# Exploring a nanobody against a bacterial J domain-containing protein

Target, a bacterial J domain-containing protein: MSQRDYYEVLEVSKNANEAELKKAYRQKALKFHPDKNPGDQKAEEKFKEASEAYDVLKDSEKRQIYDQFGHDGLKGRGFNGFSGFR

Starting nanobody, numbered sequentially like the target: QVQLQESGGGLVQAGGSLRLSCAASGQTFSLDDMGWFRQAPGKEREFVALIDLILGDTYYADSVQGRFTISRDNAETTVYLQMNSLKPEDTAVYYCAAAGNDYFMFPEFVDYWGQGTQVTVSS

Predicted structure:
Amino acid sequence: MSQRDYYEVLEVSKNANEAELKKAYRQKALKFHPDKNPGDQKAEEKFKEASEAYDVLKDSEKRQIYDQFGHDGLKGRGFNGFSGFR
Amino acid sequence: QVQLQESGGGLVQAGGSLRLSCAASGQTFSLDDMGWFRQAPGKEREFVALIDLILGDTYYADSVQGRFTISRDNAETTVYLQMNSLKPEDTAVYYCAAAGNDYFMFPEFVDYWGQGTQVTVSS
């Protein structure tokens, strides 16, 4: 199963600047926050999906690779998803 | 290192107002976000509000939206939480928090915590 497009995940333009990306991510983080979605595994998955999209798109190097080569380009260069949450 | 010092807590009647202050000192240039969490007895710390120190945007938990306002002074060393229309459910220890990352809304990503200030809202 193919992974969703990061721009679609955050609901932003492919031309989104850093401020637009951050704002979109913050809105997703609020929407899927555990306080609104206690015990909801789907909300947790959506939150992690949005966090991965933001982690890639906020980083100019990762974003450039993603824009040119998609998800497979990131994997081939050792960028294997988001791991910031414990 | 960054040190956070809260003030302004206390006892207030339902429907009343309080203003919390948080003074940040130290290497504050490294911070992306500042804001507030609260913890009621027997509950986890929960996100209340944040201000993006770079972009100026503000974000609020649904439970306080429209009643609380986060702001900062122009010197960028003090953040305020104006709490209006207070309810007994707002009773908690309020913690100032700061982070040098974009994930402030989650307490495990907060880099610096204040000591906490008690807010008690009586009926």

Every structure and effect reported here comes from computer prediction, not from experiment.

## 1. F29S, D32N and P107K

Binder residues Phe29 and Asp32 (CDR1) and Pro107 (CDR3) have no steady hold on the target. Would you expect replacing them to help?

Yes, predicted engagement improves, and all three are kept. Asn32 hydrogen-bonds to target Lys22, and the binder's framework Phe47 gains a backbone hydrogen bond to target Asp35. These bonds may explain the gain, though no single replacement can be credited.

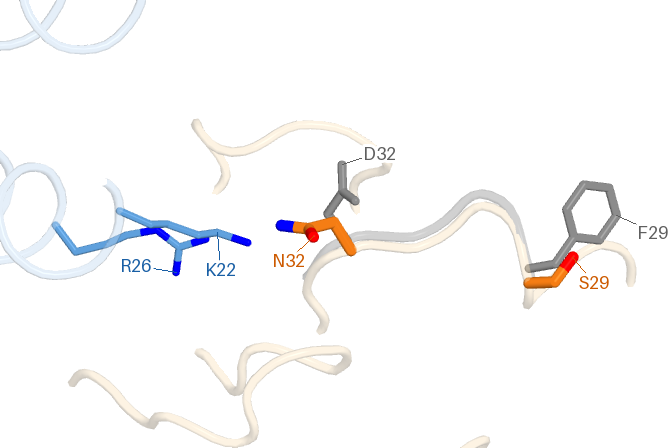
D32N and F29S near target Lys22 and Arg26, with old side chains gray, new ones orange and target residues blue. These views use one predicted model apiece and draw its polar contacts as dashes; the text counts only contacts that most of the models share.

## 2. F109G

Binder Phe109, in CDR3, rests against target Gly84 and Phe85. What happens to affinity with glycine here?

Predicted affinity falls, so Phe109 stays. Glycine only grazes Phe85, and contacts with target Leu30 and Phe82 disappear elsewhere. The ring probably helps seat the loop.

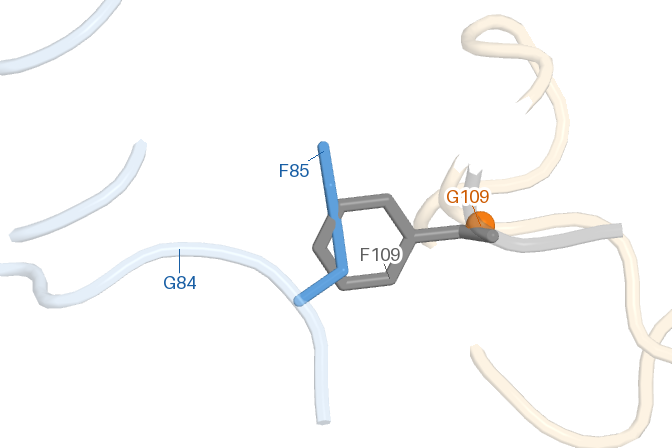
F109G with target Gly84 and Phe85.

## 3. G100E, F104L and F106D

In CDR3, Gly100 and Phe104 make no lasting contact, while Phe106 lies against target Ala29, His33, Pro34, Phe47 and Phe85. What do these replacements mean for binding?

Binding is predicted to strengthen, and this becomes the best design so far. Glu100 and Leu104 remain unengaged, and Asp106 touches only target Phe47. Binder Tyr103 gains a hydrogen bond to target Asp55, so the loop may settle better despite the lost packing.

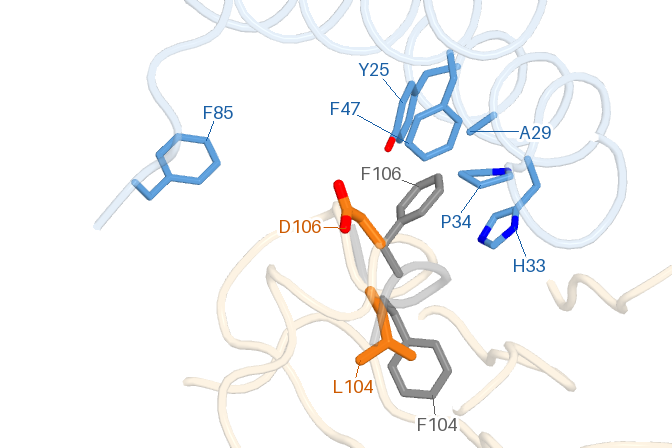
F106D and F104L with target Ala29, His33, Pro34, Phe47 and Phe85.

## 4. Y59Q, D102G and F109W

Binder Tyr59 (CDR2) leans on target Arg26, and Phe109 now meets target Phe82 and Arg86. Asp102 (CDR3) forms salt bridges with target Lys22 and Lys58 and hydrogen bonds with Arg26 and Tyr54. Does replacing the three improve binding?

No, predicted binding is far worse, and the mutant is dropped. It cannot be placed reliably on the target. Losing Asp102's polar network is one plausible cause.

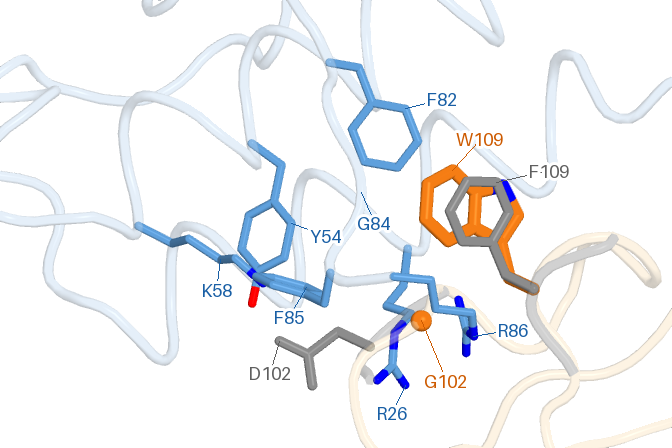
D102G and F109W, overlaid on the earlier pose, with target Arg26, Tyr54, Lys58, Phe82 and Arg86.

## 5. Y103F

Binder Tyr103, in CDR3, nestles against target Tyr25, Tyr54, Phe82 and Phe85 and hydrogen-bonds to Asp55 and Lys58. Would ordering Y103F give me a better binder?

No, it is expected to be worse, so tyrosine stays. Phenylalanine still sits against the target's helices but loses Phe82, Phe85 and both hydrogen bonds. The hydroxyl likely anchors the ring.

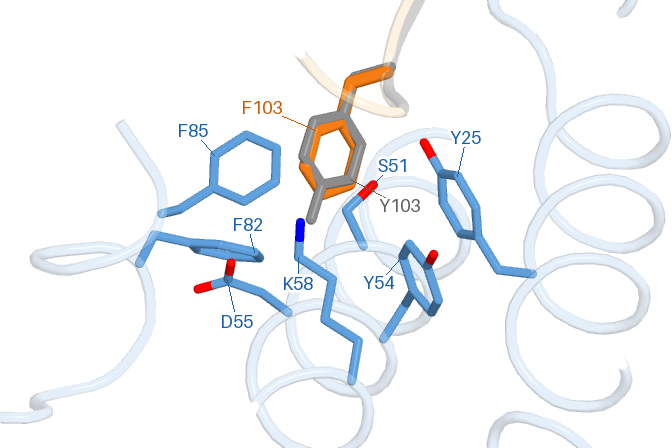
Y103F with target Tyr25, Tyr54, Asp55 and Lys58.

## 6. D33Q, L55V and D102R

Binder Asp33 (CDR1) pairs with target Arg26, Leu55 (CDR2) touches target Ala19, and Asp102 bridges target Lys22 and Lys58. Is binding preserved, improved or reduced?

It is sharply reduced in the prediction, and nothing is kept. No dependable pose emerges. Removing two acids and adding an arginine probably clashes with this positively charged surface.

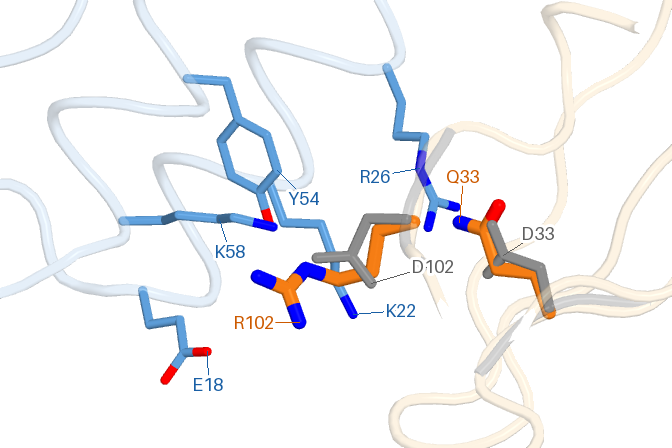
D102R and D33Q, overlaid on the earlier pose, with target Lys22, Arg26 and Lys58.

## 7. D52W, Y59D and D102Y

Binder Asp52 (CDR2) forms salt bridges with target Lys22 and Arg26, Tyr59 flanks Arg26, and Asp102 holds Lys22 and Lys58. Should this mutant engage the target better?

No, predicted engagement is much poorer, and it is discarded. Its position on the target is uncertain. Bulky neutral rings cannot supply the salt bridges, and Asp59 apparently does not compensate.

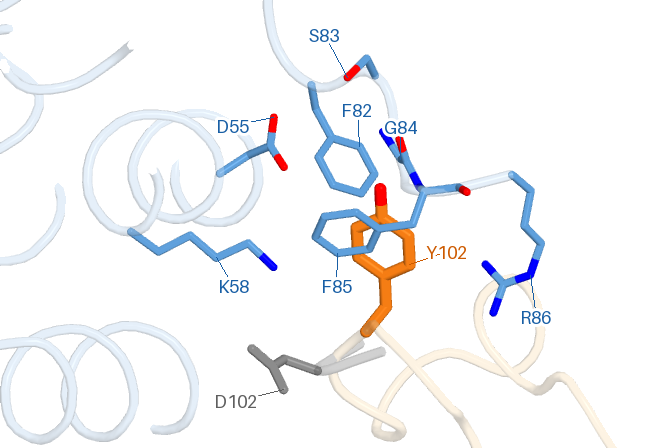
D102Y, overlaid on the earlier pose, with target Asp55, Lys58 and Phe82 through Arg86.

## 8. F109G

With mutant 3's replacements in place, binder Phe109 contacts target Phe82 and Arg86. What does glycine do to affinity in this setting?

Predicted affinity drops steeply, and Phe109 is retained. Again glycine just brushes target Phe85. The ring may matter more now that the binder lacks Phe104 and Phe106.

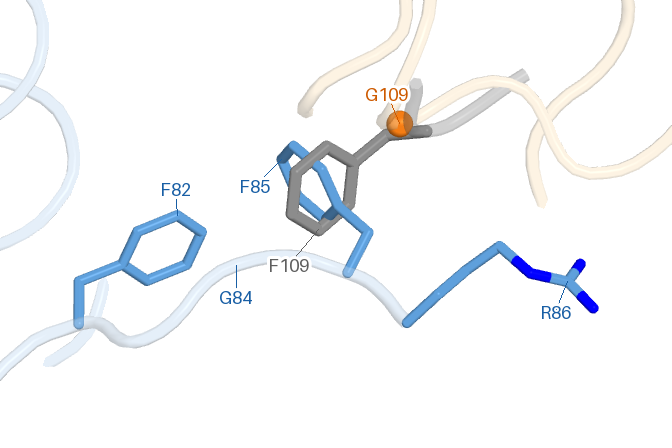
F109G with target Phe82, Gly84, Phe85 and Arg86.

## 9. L55F, N101Q and M105I

Binder Leu55 touches target Ala19. In CDR3, Asn101 skims target Arg86, while Met105 lies along Arg26, Ala29 and Leu30, with a backbone hydrogen bond to His33. What is the consequence for binding?

Modelled binding becomes much weaker, so the mutant is set aside. It has no trustworthy pose. Branched isoleucine may fit the helix less well than flexible methionine, but the other replacements could be responsible.

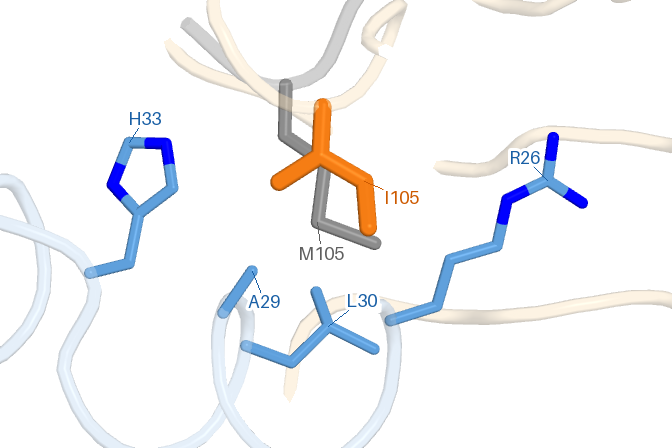
M105I with target Arg26, Ala29, Leu30 and His33.

## 10. L50Q, Y103L and F109Y

Binder Leu50 (CDR2) lightly touches target Arg26. Tyr103 contacts target Tyr25, Tyr54, Asp55, Lys58, Phe82 and Phe85, and Phe109 meets Phe82 and Arg86. Do these replacements improve binding?

No, predicted binding worsens, and none is kept. The binder shifts pose: Gln50 still grazes Arg26, Leu103 has no steady partner, and Tyr109 moves to target His33 and Phe47. Losing the Tyr103 anchor could explain the shift.

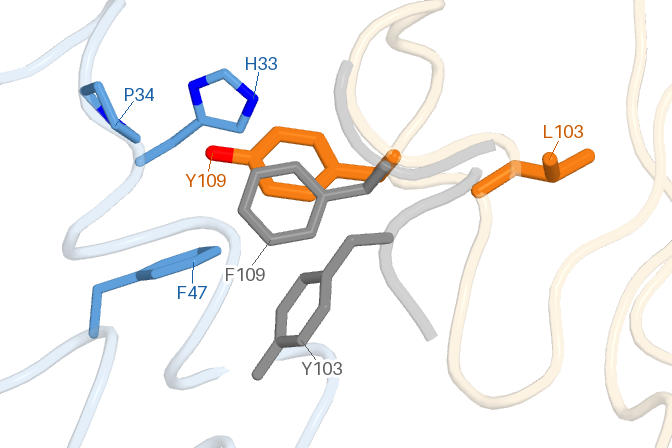
Y103L and F109Y with target His33, Pro34 and Phe47, the old binder overlaid on the new pose.

## 11. L55D

Binder Leu55 sits against target Ala19. Would ordering L55D get me a better binder?

Yes, according to the prediction, and it becomes the best design so far. Asp55 only skirts target Lys22, and binder Asp102 loses its contact and salt bridge with that lysine. The contacts do not explain the gain, though extra negative charge may suit this basic surface.

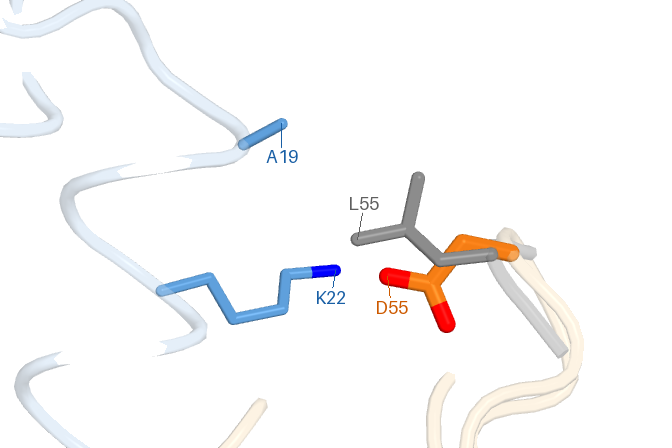
L55D with target Ala19 and Lys22.

## 12. L50A

Binder Leu50 makes only glancing contact with target Arg26. Does alanine preserve, improve or reduce binding?

It greatly reduces predicted binding, so leucine stays. Ala50 has no steady target contact, but so small a loss hardly explains the result. Leucine may support neighboring binder residues.

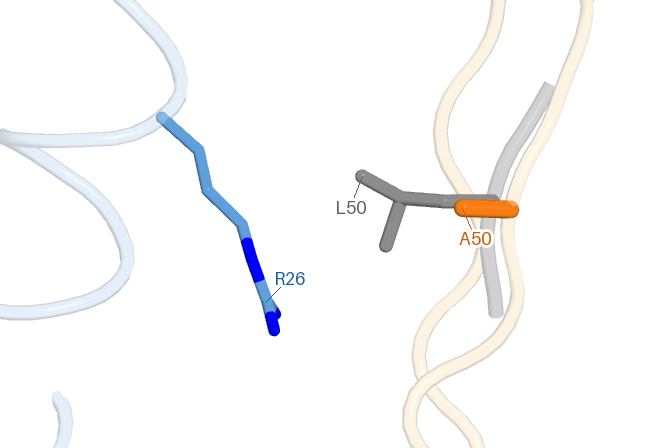
L50A with target Arg26.

## 13. D102W

Binder Asp102 retains its salt bridge with target Lys58, a hydrogen bond to Tyr54 and a backbone hydrogen bond with Arg26. Would you expect tryptophan to help?

No, it should greatly hinder engagement, and it is rejected. The pose becomes unreliable with this replacement alone. As in the mutants carrying glycine, arginine or tyrosine here, the site seems to need a small acid.

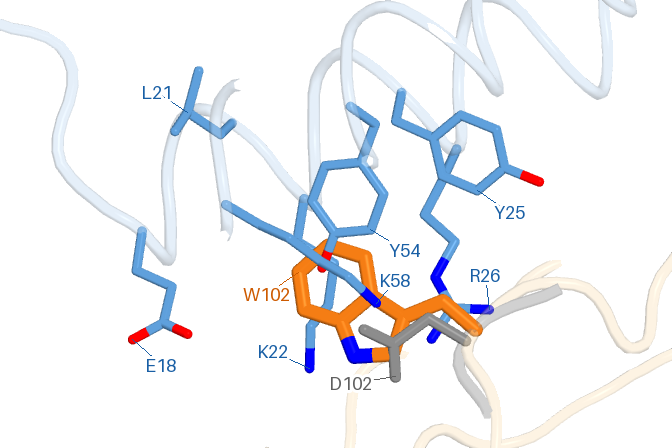
D102W, overlaid on the earlier pose, with target Lys22, Arg26, Tyr54 and Lys58.

## 14. D33V, Y59F and F109K

Binder Asp33 pairs with target Arg26, Tyr59 covers Arg26 and Leu30, and Phe109 touches Phe82 and Gly84. What happens to affinity?

Computed affinity falls sharply, and the mutant is dropped. Val33 scarcely reaches Arg26, Phe59 contacts target Lys23 and Arg26, and Lys109 grazes target Ser51. Binder Asp55 gains a salt bridge with Lys22, apparently too little to offset the lost Arg26 bridge and Phe82 packing.

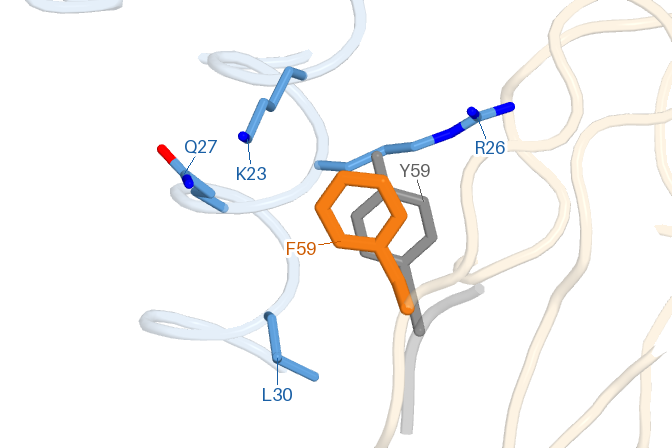
Y59F with target Lys23, Arg26, Gln27 and Leu30.

## 15. I54S, Y59R and E108T

Binder Ile54 (CDR2) brushes target Lys22, Tyr59 covers target Arg26 and Leu30, and Glu108 (CDR3) has no regular partner. How is binding affected?

It is predicted to weaken, and nothing carries forward. Ser54 and Thr108 engage no more than their predecessors. Arg59 keeps Arg26 but loses Leu30, and binder Asp102 loses its backbone bond with Arg26. A more positive binder probably suits this surface less well.

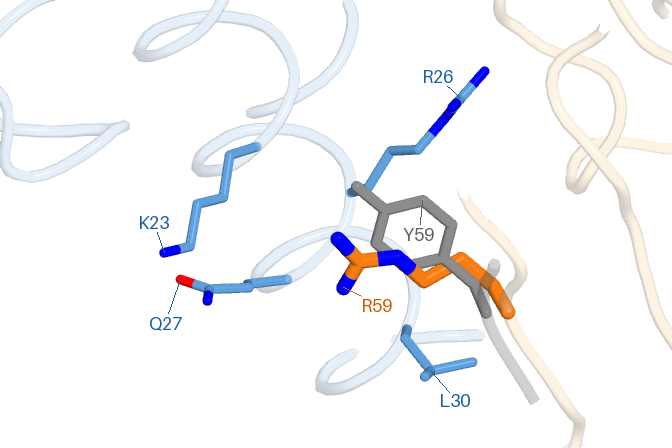
Y59R with target Lys23, Arg26, Gln27 and Leu30.

## 16. D52L, D55R and Y59F

In CDR2, binder Asp52 bridges target Lys22 and Arg26, Asp55 skirts Lys22, and Tyr59 covers Arg26 and Leu30. Does this mutant bind better?

No, predicted binding is far worse, and it is discarded. No convincing placement is found. Losing two acids and adding a positive charge near Lys22 is the likely problem.

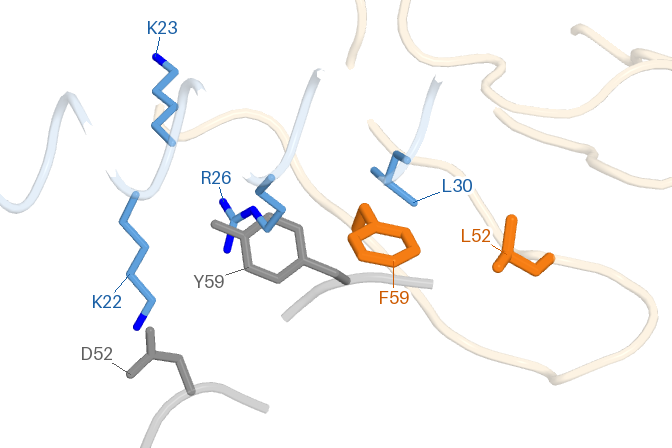
Y59F and D52L, overlaid on the earlier pose, with target Lys22, Lys23, Arg26 and Leu30.

## 17. S29F, Y103F and D106Q

Binder Ser29 makes no steady contact, and Asp106 touches target Phe47. Tyr103 sits against target Tyr25, Tyr54 and Phe82 and hydrogen-bonds to target Asp55. Would ordering this mutant give me a better binder?

No, the prediction is for a much worse one, so it is not kept. Phe29 stays unengaged, while Gln106 adds hydrogen bonds to target Tyr25 and Ser51 and contact with Phe85. Phe103 keeps its packing but loses the hydrogen bond, which may contribute, as in mutant 5.

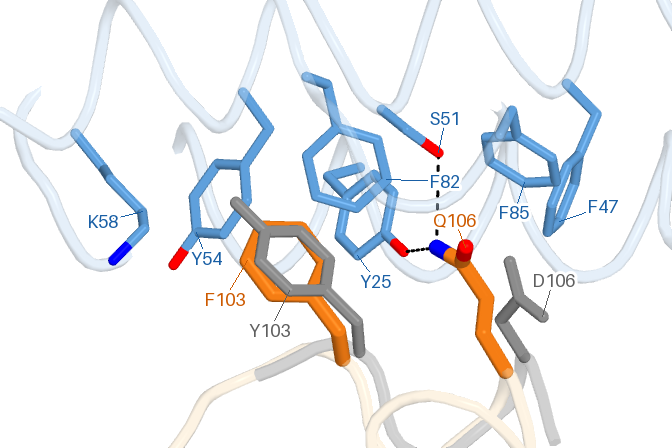
Y103F and D106Q with target Tyr25, Phe47, Ser51, Tyr54 and Phe82.

## What does this target want from a binder?

The best design overall is mutant 11, carrying F29S, D32N, L55D, G100E, F104L, F106D and P107K. It is predicted to bind far better than the starting nanobody, with a confidently modelled interface.

Final sequence: QVQLQESGGGLVQAGGSLRLSCAASGQTSSLNDMGWFRQAPGKEREFVALIDLIDGDTYYADSVQGRFTISRDNAETTVYLQMNSLKPEDTAVYYCAAAENDYLMDKEFVDYWGQGTQVTVSS

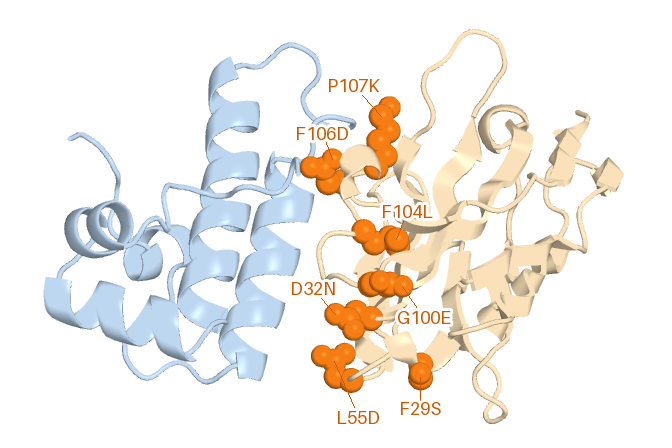
The final complex, with the target pale blue, the binder pale orange and side chains that differ from the start as orange spheres.

The predictions favor acids facing the target's basic helices: binder Asp33 and Asp52 at target Arg26, Asp52 also at Lys22, and Asp102 at Lys58. Of these, only Asp102 is tested alone. An aspartate at binder position 55 also helps, and framework Asp62 pairs with target Lys36.

They also favor tyrosine at binder position 103, with its hydroxyl bonding to target Asp55, phenylalanine at 109 against the target's Phe82 loop, and leucine at 50 despite its faint contact. Binder Phe47, Tyr59 and Met105 cover target Leu30, although their individual contributions are untested.

The changes to avoid, by these predictions, are removing the acids, adding positive charge near target Lys22, Arg26 or Lys58, and shrinking binder Leu50 or Phe109.